Designing a minibinder against an archaeal DUF1805 domain-containing protein

The target is a DUF1805 domain-containing protein from Archaea, shown here as what may be a single domain: MIQIENLSVEGEIYTGIKIDTKPAPIVLITGKKGFLMCGYLNMEAADKTGASAVSISGVNTFDDLLNKDVVKISAKARESGVKEGMKGREALRFL

The starting binder has this sequence: MNIRQLVIVFKMILEFLINHIDEDDEVFEDHMEEFKKRLSRRFNEFVIANNQDPKEARRIARELERQLRKILKEAAEKFRAKRRRRRRRRRRAA

The two are predicted to dock like this:
């Protein structure tokens, strides 16, 4: 199943994308210029496109992306001020 | 909604799926075409639900479909190239 939804995060509207894969789903939330992504997706690919992206591990839902710690950060996201240990919702403002 | 941002995201998703699909050669292109159709349908439904202007909604949907078709074509060529390299390696090992 493929879900594409509006998500309200701290008064801003973002787009959530979830694809039911096994053993865990692909989950993303798009920001203005970048995105939060699950640990399945390749950070090197994000860097090649110049995307502002962060990776969060162990996620099954959009809430997991928002409430868990950033563990990988693309070069562009780090330039914008994102740091490891931020929650996904905190990082989203820079993306 | 930023179409460029969505294209980047969908490209990354397709690349992940291509690298983790353990299907034989005969079904790969059909599976990816079906996935593209499902993705396009969900995106069209989302765009229509979130735009008051049907003309703008159709324009956005057409542009995404164009970009997804391009991405799928590139992915199919990469998959065929990987398959050709596997066949050559098997022949050398035999």
């Amino acid at each position: 199943m493929i879900q594409i939804e509006n998500l309200s995060v701290e008064g801003e509207i973002y787009t959530g994308i979830k694809i039911d894969t096994k053993p865990a789903p692909i989950v993303l939330i798009t920001g203005k210029k970048g995105f939060l992504m699950c640990g399945y997706l390749n950070m090197e690919a994000a860097d090649k496109t110049g995307a502002s992206a962060v990776s969060i591990s162990g996620v099954n839902t959009f809430d997991d992306l928002l409430n868990k710690d950033v563990v990988k950060i693309s070069a562009k996201a780090r330039e914008s001020g994102v740091k490891e240990g931020m929650k996904g919702r905190e990082a989203l403002r820079f993306l | 909604m930023n179409i460029r941002q969505l294209v980047i995201v969908f490209k990354m998703i397709l690349e992940f799926l291509i690298n983790h699909i353990d299907e034989d050669d005969e079904v790969f292109e059909d599976h990816m075409e079906e996935f593209k159709k499902r993705l396009s349908r969900r995106f069209n439904e989302f765009v229509i639900a979130n735009n008051q202007d049907p003309k703008e909604a159709r324009r956005i949907a057409r542009e995404l479909e164009r970009q997804l078709r391009k991405i799928l074509k590139e992915a199919a060529e990469k998959f065929r190239a990987k398959r050709r390299r596997r066949r050559r390696r098997r022949r050398r090992a035999a």

All structures and binding effects below are model predictions, and experiments might show something different.

The starting binder serves as the template until a variant outperforms it. What happens when its second helix is edited from R to H at position 42? Predicted affinity increases, and this variant becomes the template. R42 lay against the target's I2 and hydrogen-bonded to its backbone. H42 instead rests on the target's I4, E5 and T15 and forms hydrogen bonds with N6 and T15. The binder's E34 and R38 now engage target I2, although some contacts elsewhere are lost. A compact ring with polar nitrogens probably suits this partly polar strand surface.

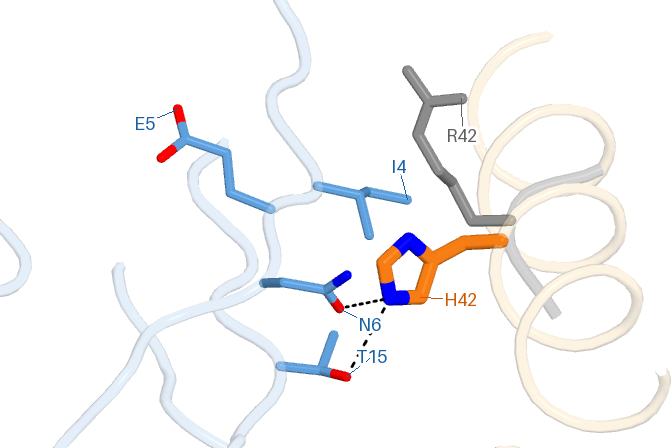
R to H at position 42, with the old binder laid onto the new pose, showing the old side chain in gray, the new one in orange and target residues I4, E5, N6 and T15 in blue. Only one of the repeated predictions is pictured each time, with dashes for its possible hydrogen bonds; only those that persist from model to model count as bonds in the text.

How does H to K at position 42 compare? It comes out behind in the prediction, so H42 stays. Lysine returns to the target's I2, giving up histidine's hydrogen bonds to N6 and T15, and the binder's E34 loses its contact with I2. A long, flexible, charged side chain seems a poor substitute for the ring.

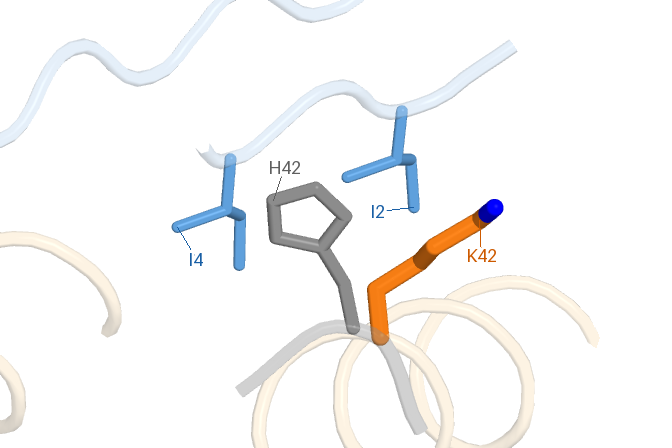
H to K at position 42 near target I2 and I4, with the old binder laid onto the new pose.

What follows from L to V at position 17, in the first helix? Predicted affinity decreases sharply. The template's L17 touches the target's I26, whereas the variant has no reliable docking position from which to read contacts. Valine may be too short to reach I26, and its branching next to the backbone is less favorable in a helix.

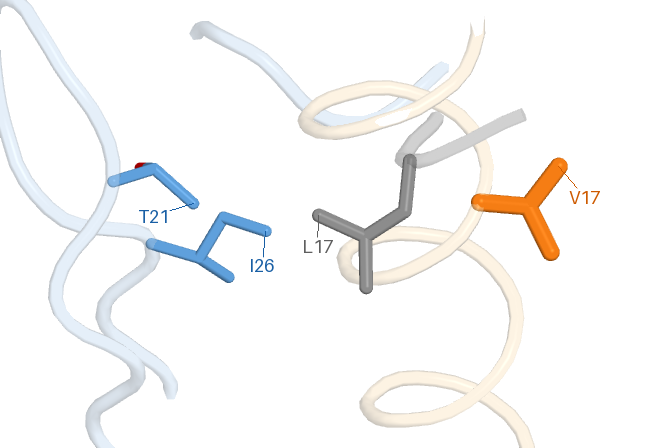
L to V at position 17 near target T21 and I26, with the variant laid onto the template's pose.

Next door, what does F to Y at position 16 do? The variant comes out ahead in the prediction and is the new template. Both rings sit against the target's I26, Y40 and L41, so the contacts do not explain the gain. Tyrosine preserves the aromatic surface, and its hydroxyl may suit a partly exposed spot, though no new hydrogen bond appears.

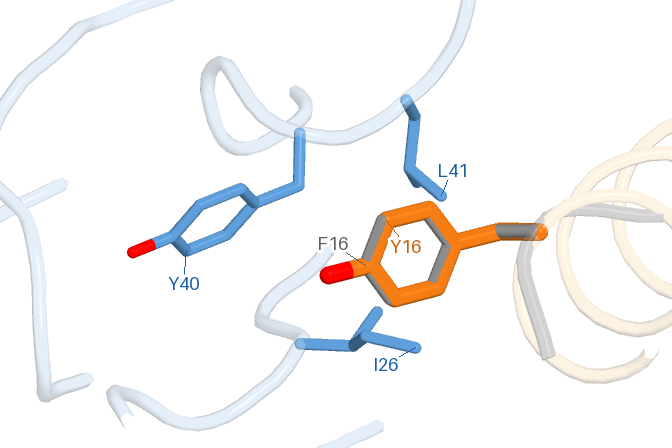
F to Y at position 16 beside target I26, Y40 and L41.

What is the effect of H to S at position 42? There is a large decrease in predicted affinity. Serine touches the target's I2 and I4 and hydrogen-bonds to the I2 backbone, but histidine's links to E5, N6 and T15 disappear. The binder's M1, R4 and L17 also lose contacts. Since arginine, lysine and serine all engage I2 and all trail histidine, the site around N6 and T15 appears to be the more useful one for this position.

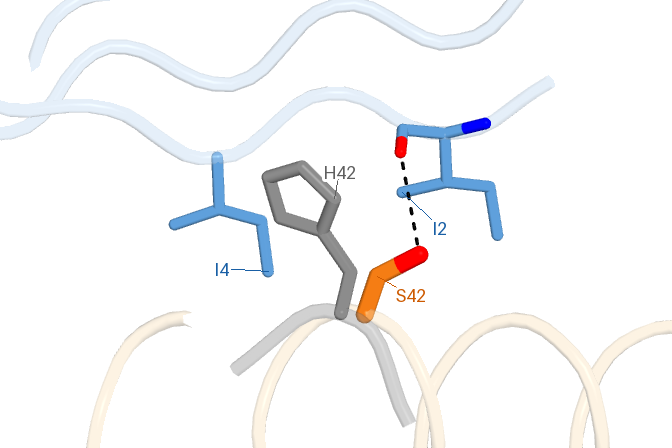
H to S at position 42 near target I2 and I4, with the old binder laid onto the new pose.

Also in the second helix, how does F to L at position 35 fare? Predicted affinity decreases. The binder's F35 spans a hydrophobic patch made of the target's I2, I4, I17 and I19, while leucine reaches only I2 and I19. The binder's L39 picks up I17, but apparently cannot replace the coverage of a broad ring.

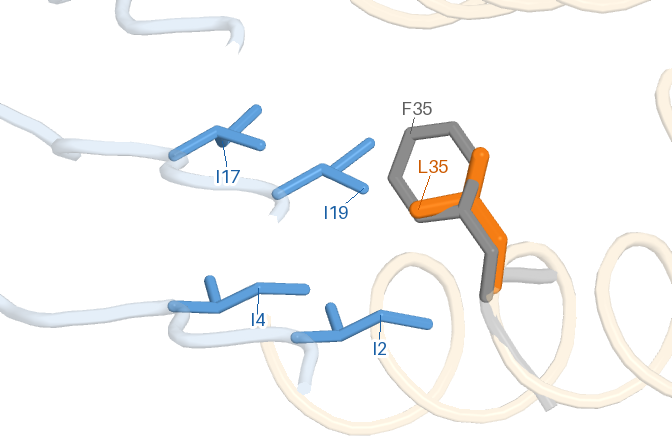
F to L at position 35 among target I2, I4, I17 and I19.

What about Y to M at position 16? This variant falls far behind in the prediction. Methionine meets the same target residues as tyrosine, I26, Y40 and L41, though the binder's I13 loses touch with L41. The contacts say little about why the drop is so large. A flat, rigid ring, whether tyrosine or phenylalanine, may fill this site better than a flexible chain.

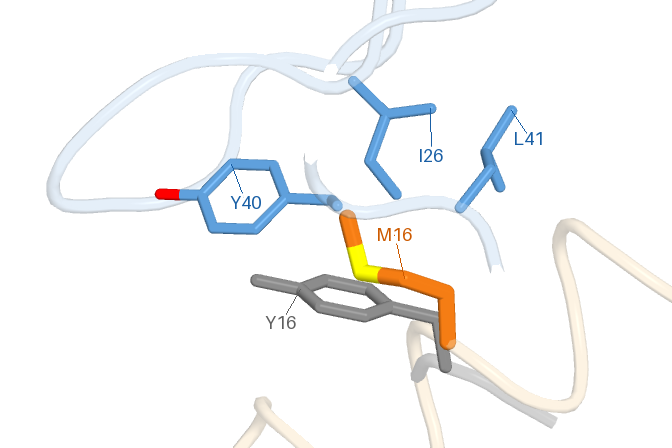
Y to M at position 16 beside target I26, Y40 and L41.

In the first helix, what comes of V to K at position 9? Predicted affinity decreases steeply. V9 is tucked against the target's L28 and F35, and with lysine the model cannot place the binder with confidence. The likely cause is the cost of burying a charge among hydrophobic side chains that offer it no partner.

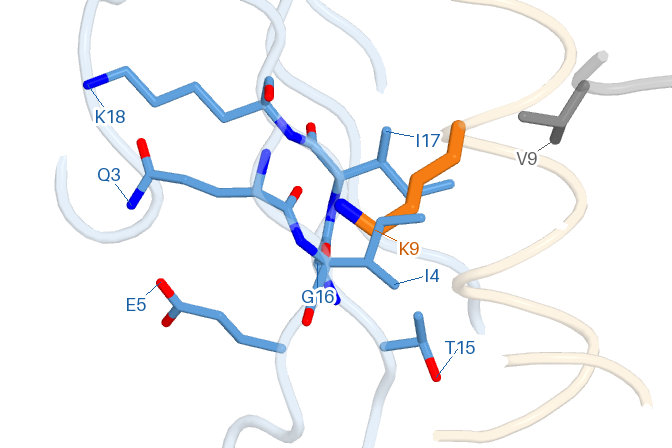
V to K at position 9, with the variant laid onto the template's pose and target residues including I4, T15 and I17 drawn.

One helical turn earlier, what does Q to Y at position 5 bring? It brings a large decrease in predicted affinity. Q5 lies along the target's K33 and hydrogen-bonds to the backbone of G31 and G34, in a loop. Tyrosine bonds to the K33 backbone instead and touches K33 and A51. That suggests a slender amide can reach the glycine backbone in a way that a bulky ring cannot.

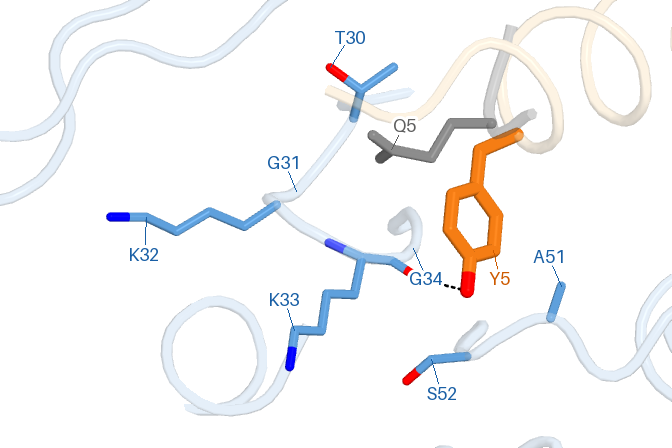
Q to Y at position 5 beside target G31, K33, G34 and A51.

How does the design respond to R to I at position 38, in the second helix? It comes out far behind in the prediction. R38 both leans on the target's I2 and hydrogen-bonds to its backbone, and the isoleucine variant yields no trustworthy arrangement of the complex. Isoleucine's side chain cannot donate a hydrogen bond, which may leave this end of the interface unsecured.

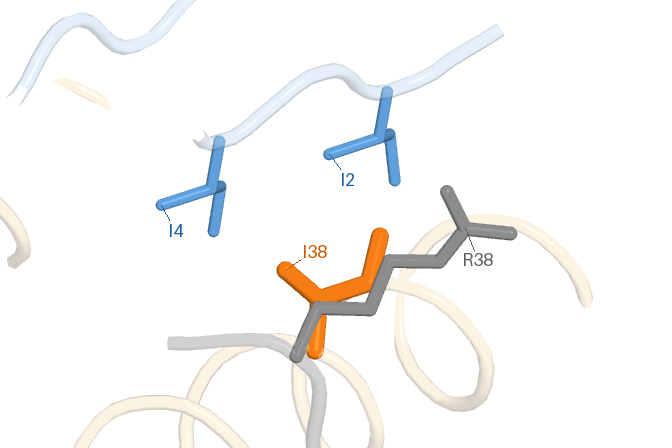
R to I at position 38 near target I2 and I4, with the variant laid onto the template's pose.

What happens with F to I at position 35? Predicted affinity decreases greatly. Like leucine, isoleucine keeps the target's I2 and I19 and gives up I4 and I17, so being hydrophobic seems insufficient here. The contacts do not clearly show why it does worse than leucine, but its weaker preference for helices could contribute.

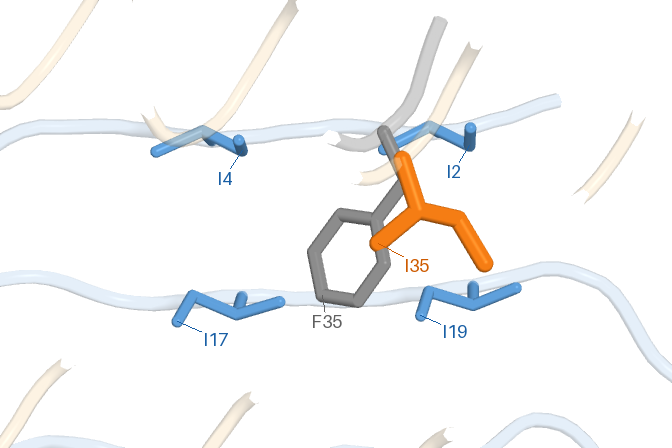
F to I at position 35 among target I2, I4, I17 and I19.

Earlier in that helix, what is the result of H to Q at position 31? The variant comes out behind in the prediction. Either residue only grazes the target's I2. Elsewhere, the binder's Q5 gains contact with target G34 and its M1 loses target T15. These distant shifts offer no clear explanation, and any effect may act through the binder's own shape.

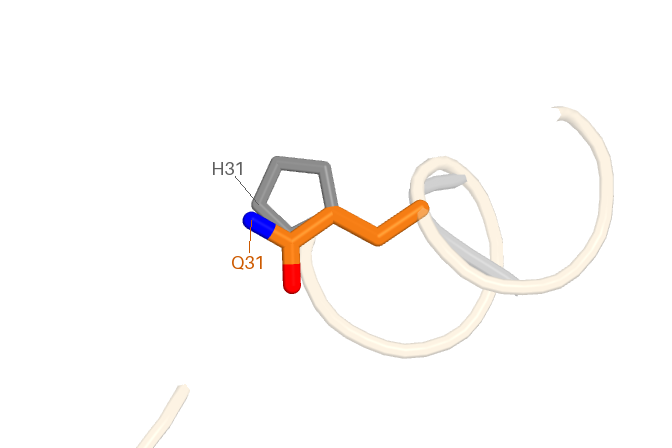
H to Q at position 31, with no target residue close enough to be drawn.

How does L to I at position 39 turn out? Predicted affinity decreases. Both isomers touch the target's I4, but with I39 the binder's F35 no longer does. Moving the branch closer to the backbone may disturb how the neighboring ring settles onto the hydrophobic patch.

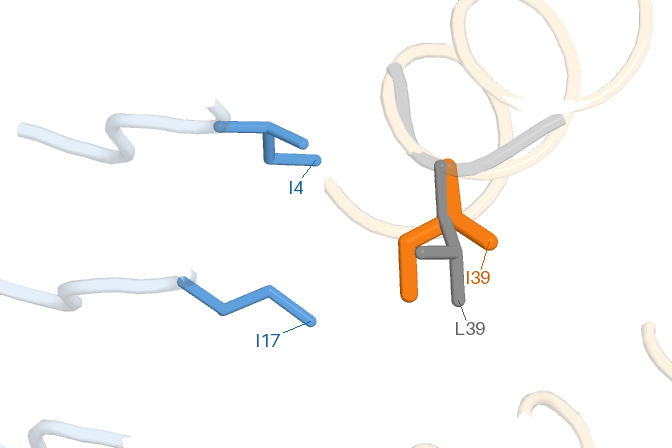
L to I at position 39 near target I4 and I17.

Back in the first helix, what does Q to H at position 5 do? The prediction puts it far behind the template. Histidine stays against the target's K33 but, like tyrosine, trades the hydrogen bonds to G31 and G34 for a bond to the K33 backbone. Even this smaller ring seems unable to reproduce glutamine's geometry.

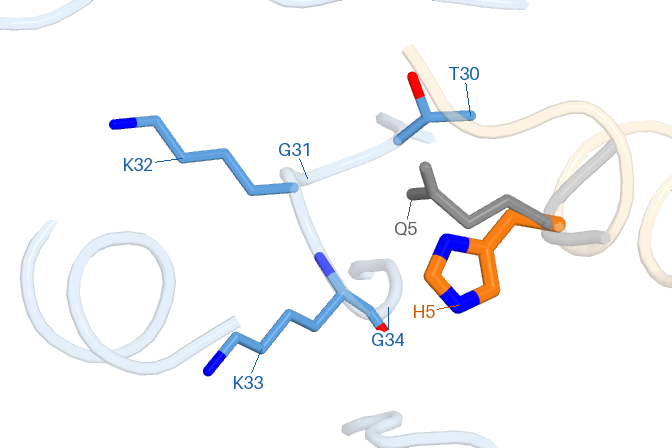
Q to H at position 5 beside the target loop from T30 to G34.

And R to L at position 38? Predicted affinity again decreases sharply, and the binder's placement becomes too uncertain to interpret. Leucine is comfortable in helices, yet shares isoleucine's outcome. This points toward arginine's reach and its hydrogen bond to the target's I2 backbone as the missing features.

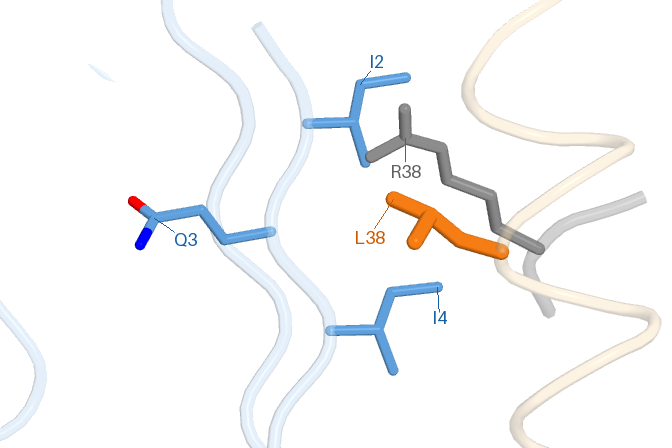
R to L at position 38 near target I2, Q3 and I4, with the variant laid onto the template's pose.

At the binder's N-terminus, what follows from M to T at position 1? The variant comes out behind in the prediction. M1, just outside the first helix, rests on the target's T15, while threonine merely brushes T15 and T30. The shorter side chain probably cannot bridge the gap.

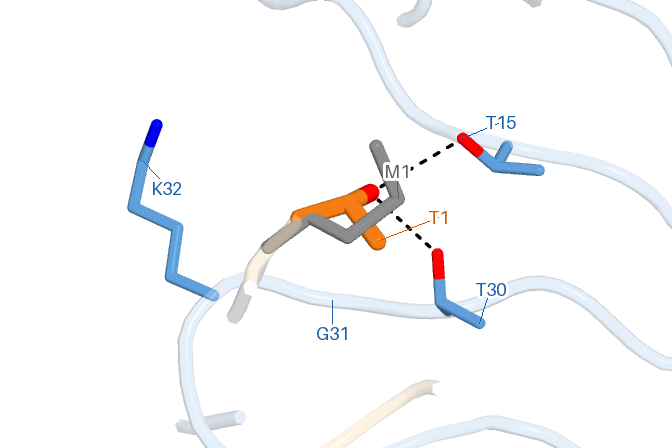
M to T at position 1 near target T15, T30, G31 and K32.

What is the effect of Q to N at position 5? Predicted affinity decreases, though less than with either ring. Asparagine keeps the hydrogen bond to the target's G34 backbone but loses the bond to G31 and the contact with K33. The binder's N2 gains a bond to the backbone of target K32. The amide appears to suit this loop, with glutamine's extra carbon supplying the reach.

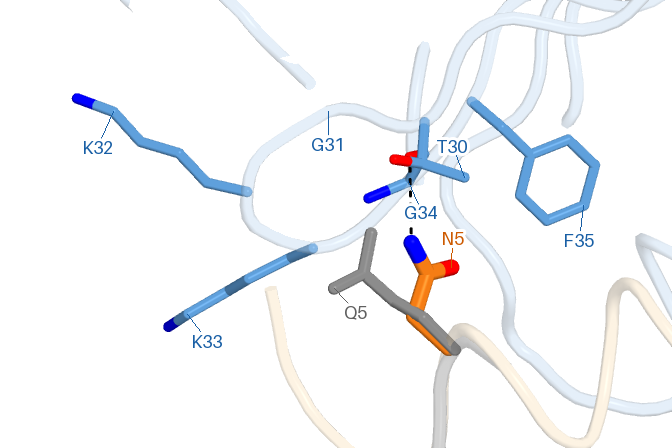
Q to N at position 5 beside target G31, K32, K33 and G34.

How does V to I at position 9 fare? Predicted affinity increases, and the variant becomes the template. Isoleucine meets the same target residues as valine, L28 and F35, so no new partner accounts for the gain. Its extra carbon plausibly fills the space more snugly while keeping the site nonpolar, unlike lysine.

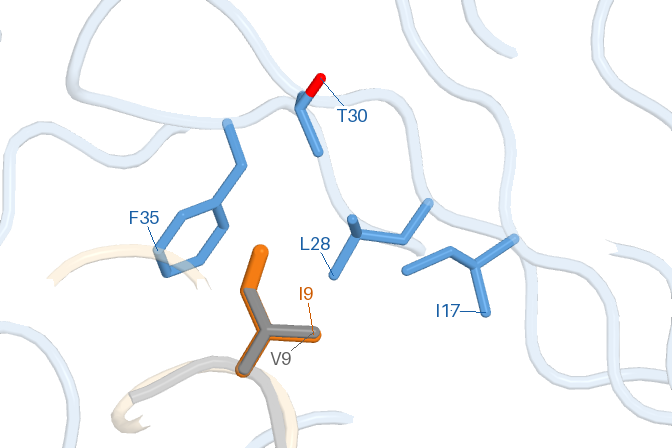
V to I at position 9 near target I17, L28, T30 and F35.

One turn along, what comes of M to W at position 12? The variant comes out far behind in the prediction. Tryptophan keeps methionine's contacts with the target's F35, M37 and A46 and adds A45. However, the binder's I8 loses target T49, and its I13 and Y16 both lose target L41. The large ring probably props the helix away from the surface, costing its neighbors more than it gains.

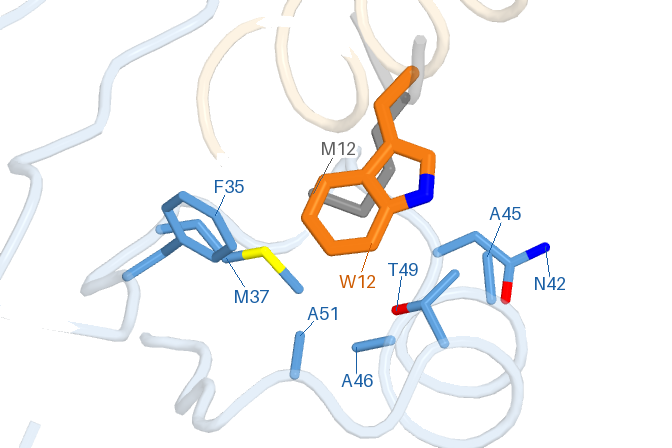
M to W at position 12 among target F35, M37, A45, A46, T49 and A51.

The best design overall carries R to H at position 42, F to Y at position 16 and V to I at position 9. It comes out far ahead of the starting binder in the prediction, with a confidently modelled interface.

Its sequence is: MNIRQLVIIFKMILEYLINHIDEDDEVFEDHMEEFKKRLSRHFNEFVIANNQDPKEARRIARELERQLRKILKEAAEKFRAKRRRRRRRRRRAA

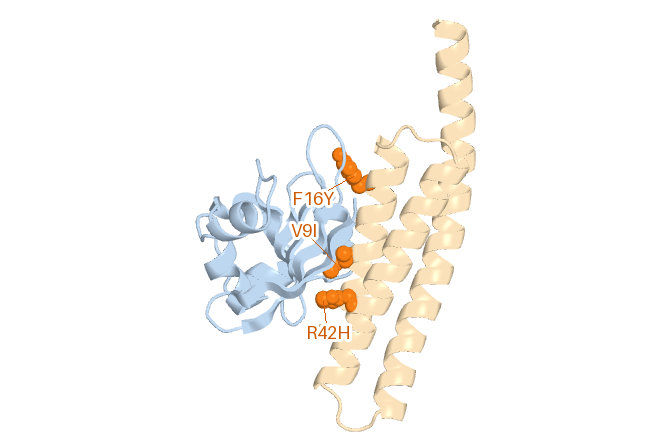
The final complex, with the target in pale blue, the binder in pale orange and the side chains that differ from the start as orange spheres.

For this target, the predictions favor two helices that cover hydrophobic surface closely and make well-placed hydrogen bonds around it. On the binder's first helix, they favor isoleucine at position 9 against target L28 and F35, and flexible methionine at 12 against target F35, M37 and A46. Position 16 prefers an aromatic ring, tyrosine over phenylalanine, against target I26, Y40 and L41, with leucine at 17 also reaching I26. The binder's I8 and I13 extend this face, though neither was varied. Near the N-terminus, methionine at 1 reaches target T15, and glutamine at 5 bonds to the backbone of target G31 and G34.

On the second helix, the predictions favor phenylalanine at 35 across target I2, I4, I17 and I19, supported by leucine at 39. They also favor arginine at 38 for the target's I2 backbone and histidine at 42 for its N6 and T15. Histidine at 31 is preferred to glutamine for reasons that remain unclear.

The models disfavor a charge at position 9, a bulky ring at 12, rings at 5, and the shorter side chains tried at 1, 5 and 17. They likewise disfavor losing the rings at 16, 35 or 42, or putting a purely hydrophobic side chain at 38. Added bulk is predicted to help when it is modest and matches the site, as at position 9, and to hurt when neighboring residues lose their hold, as at position 12.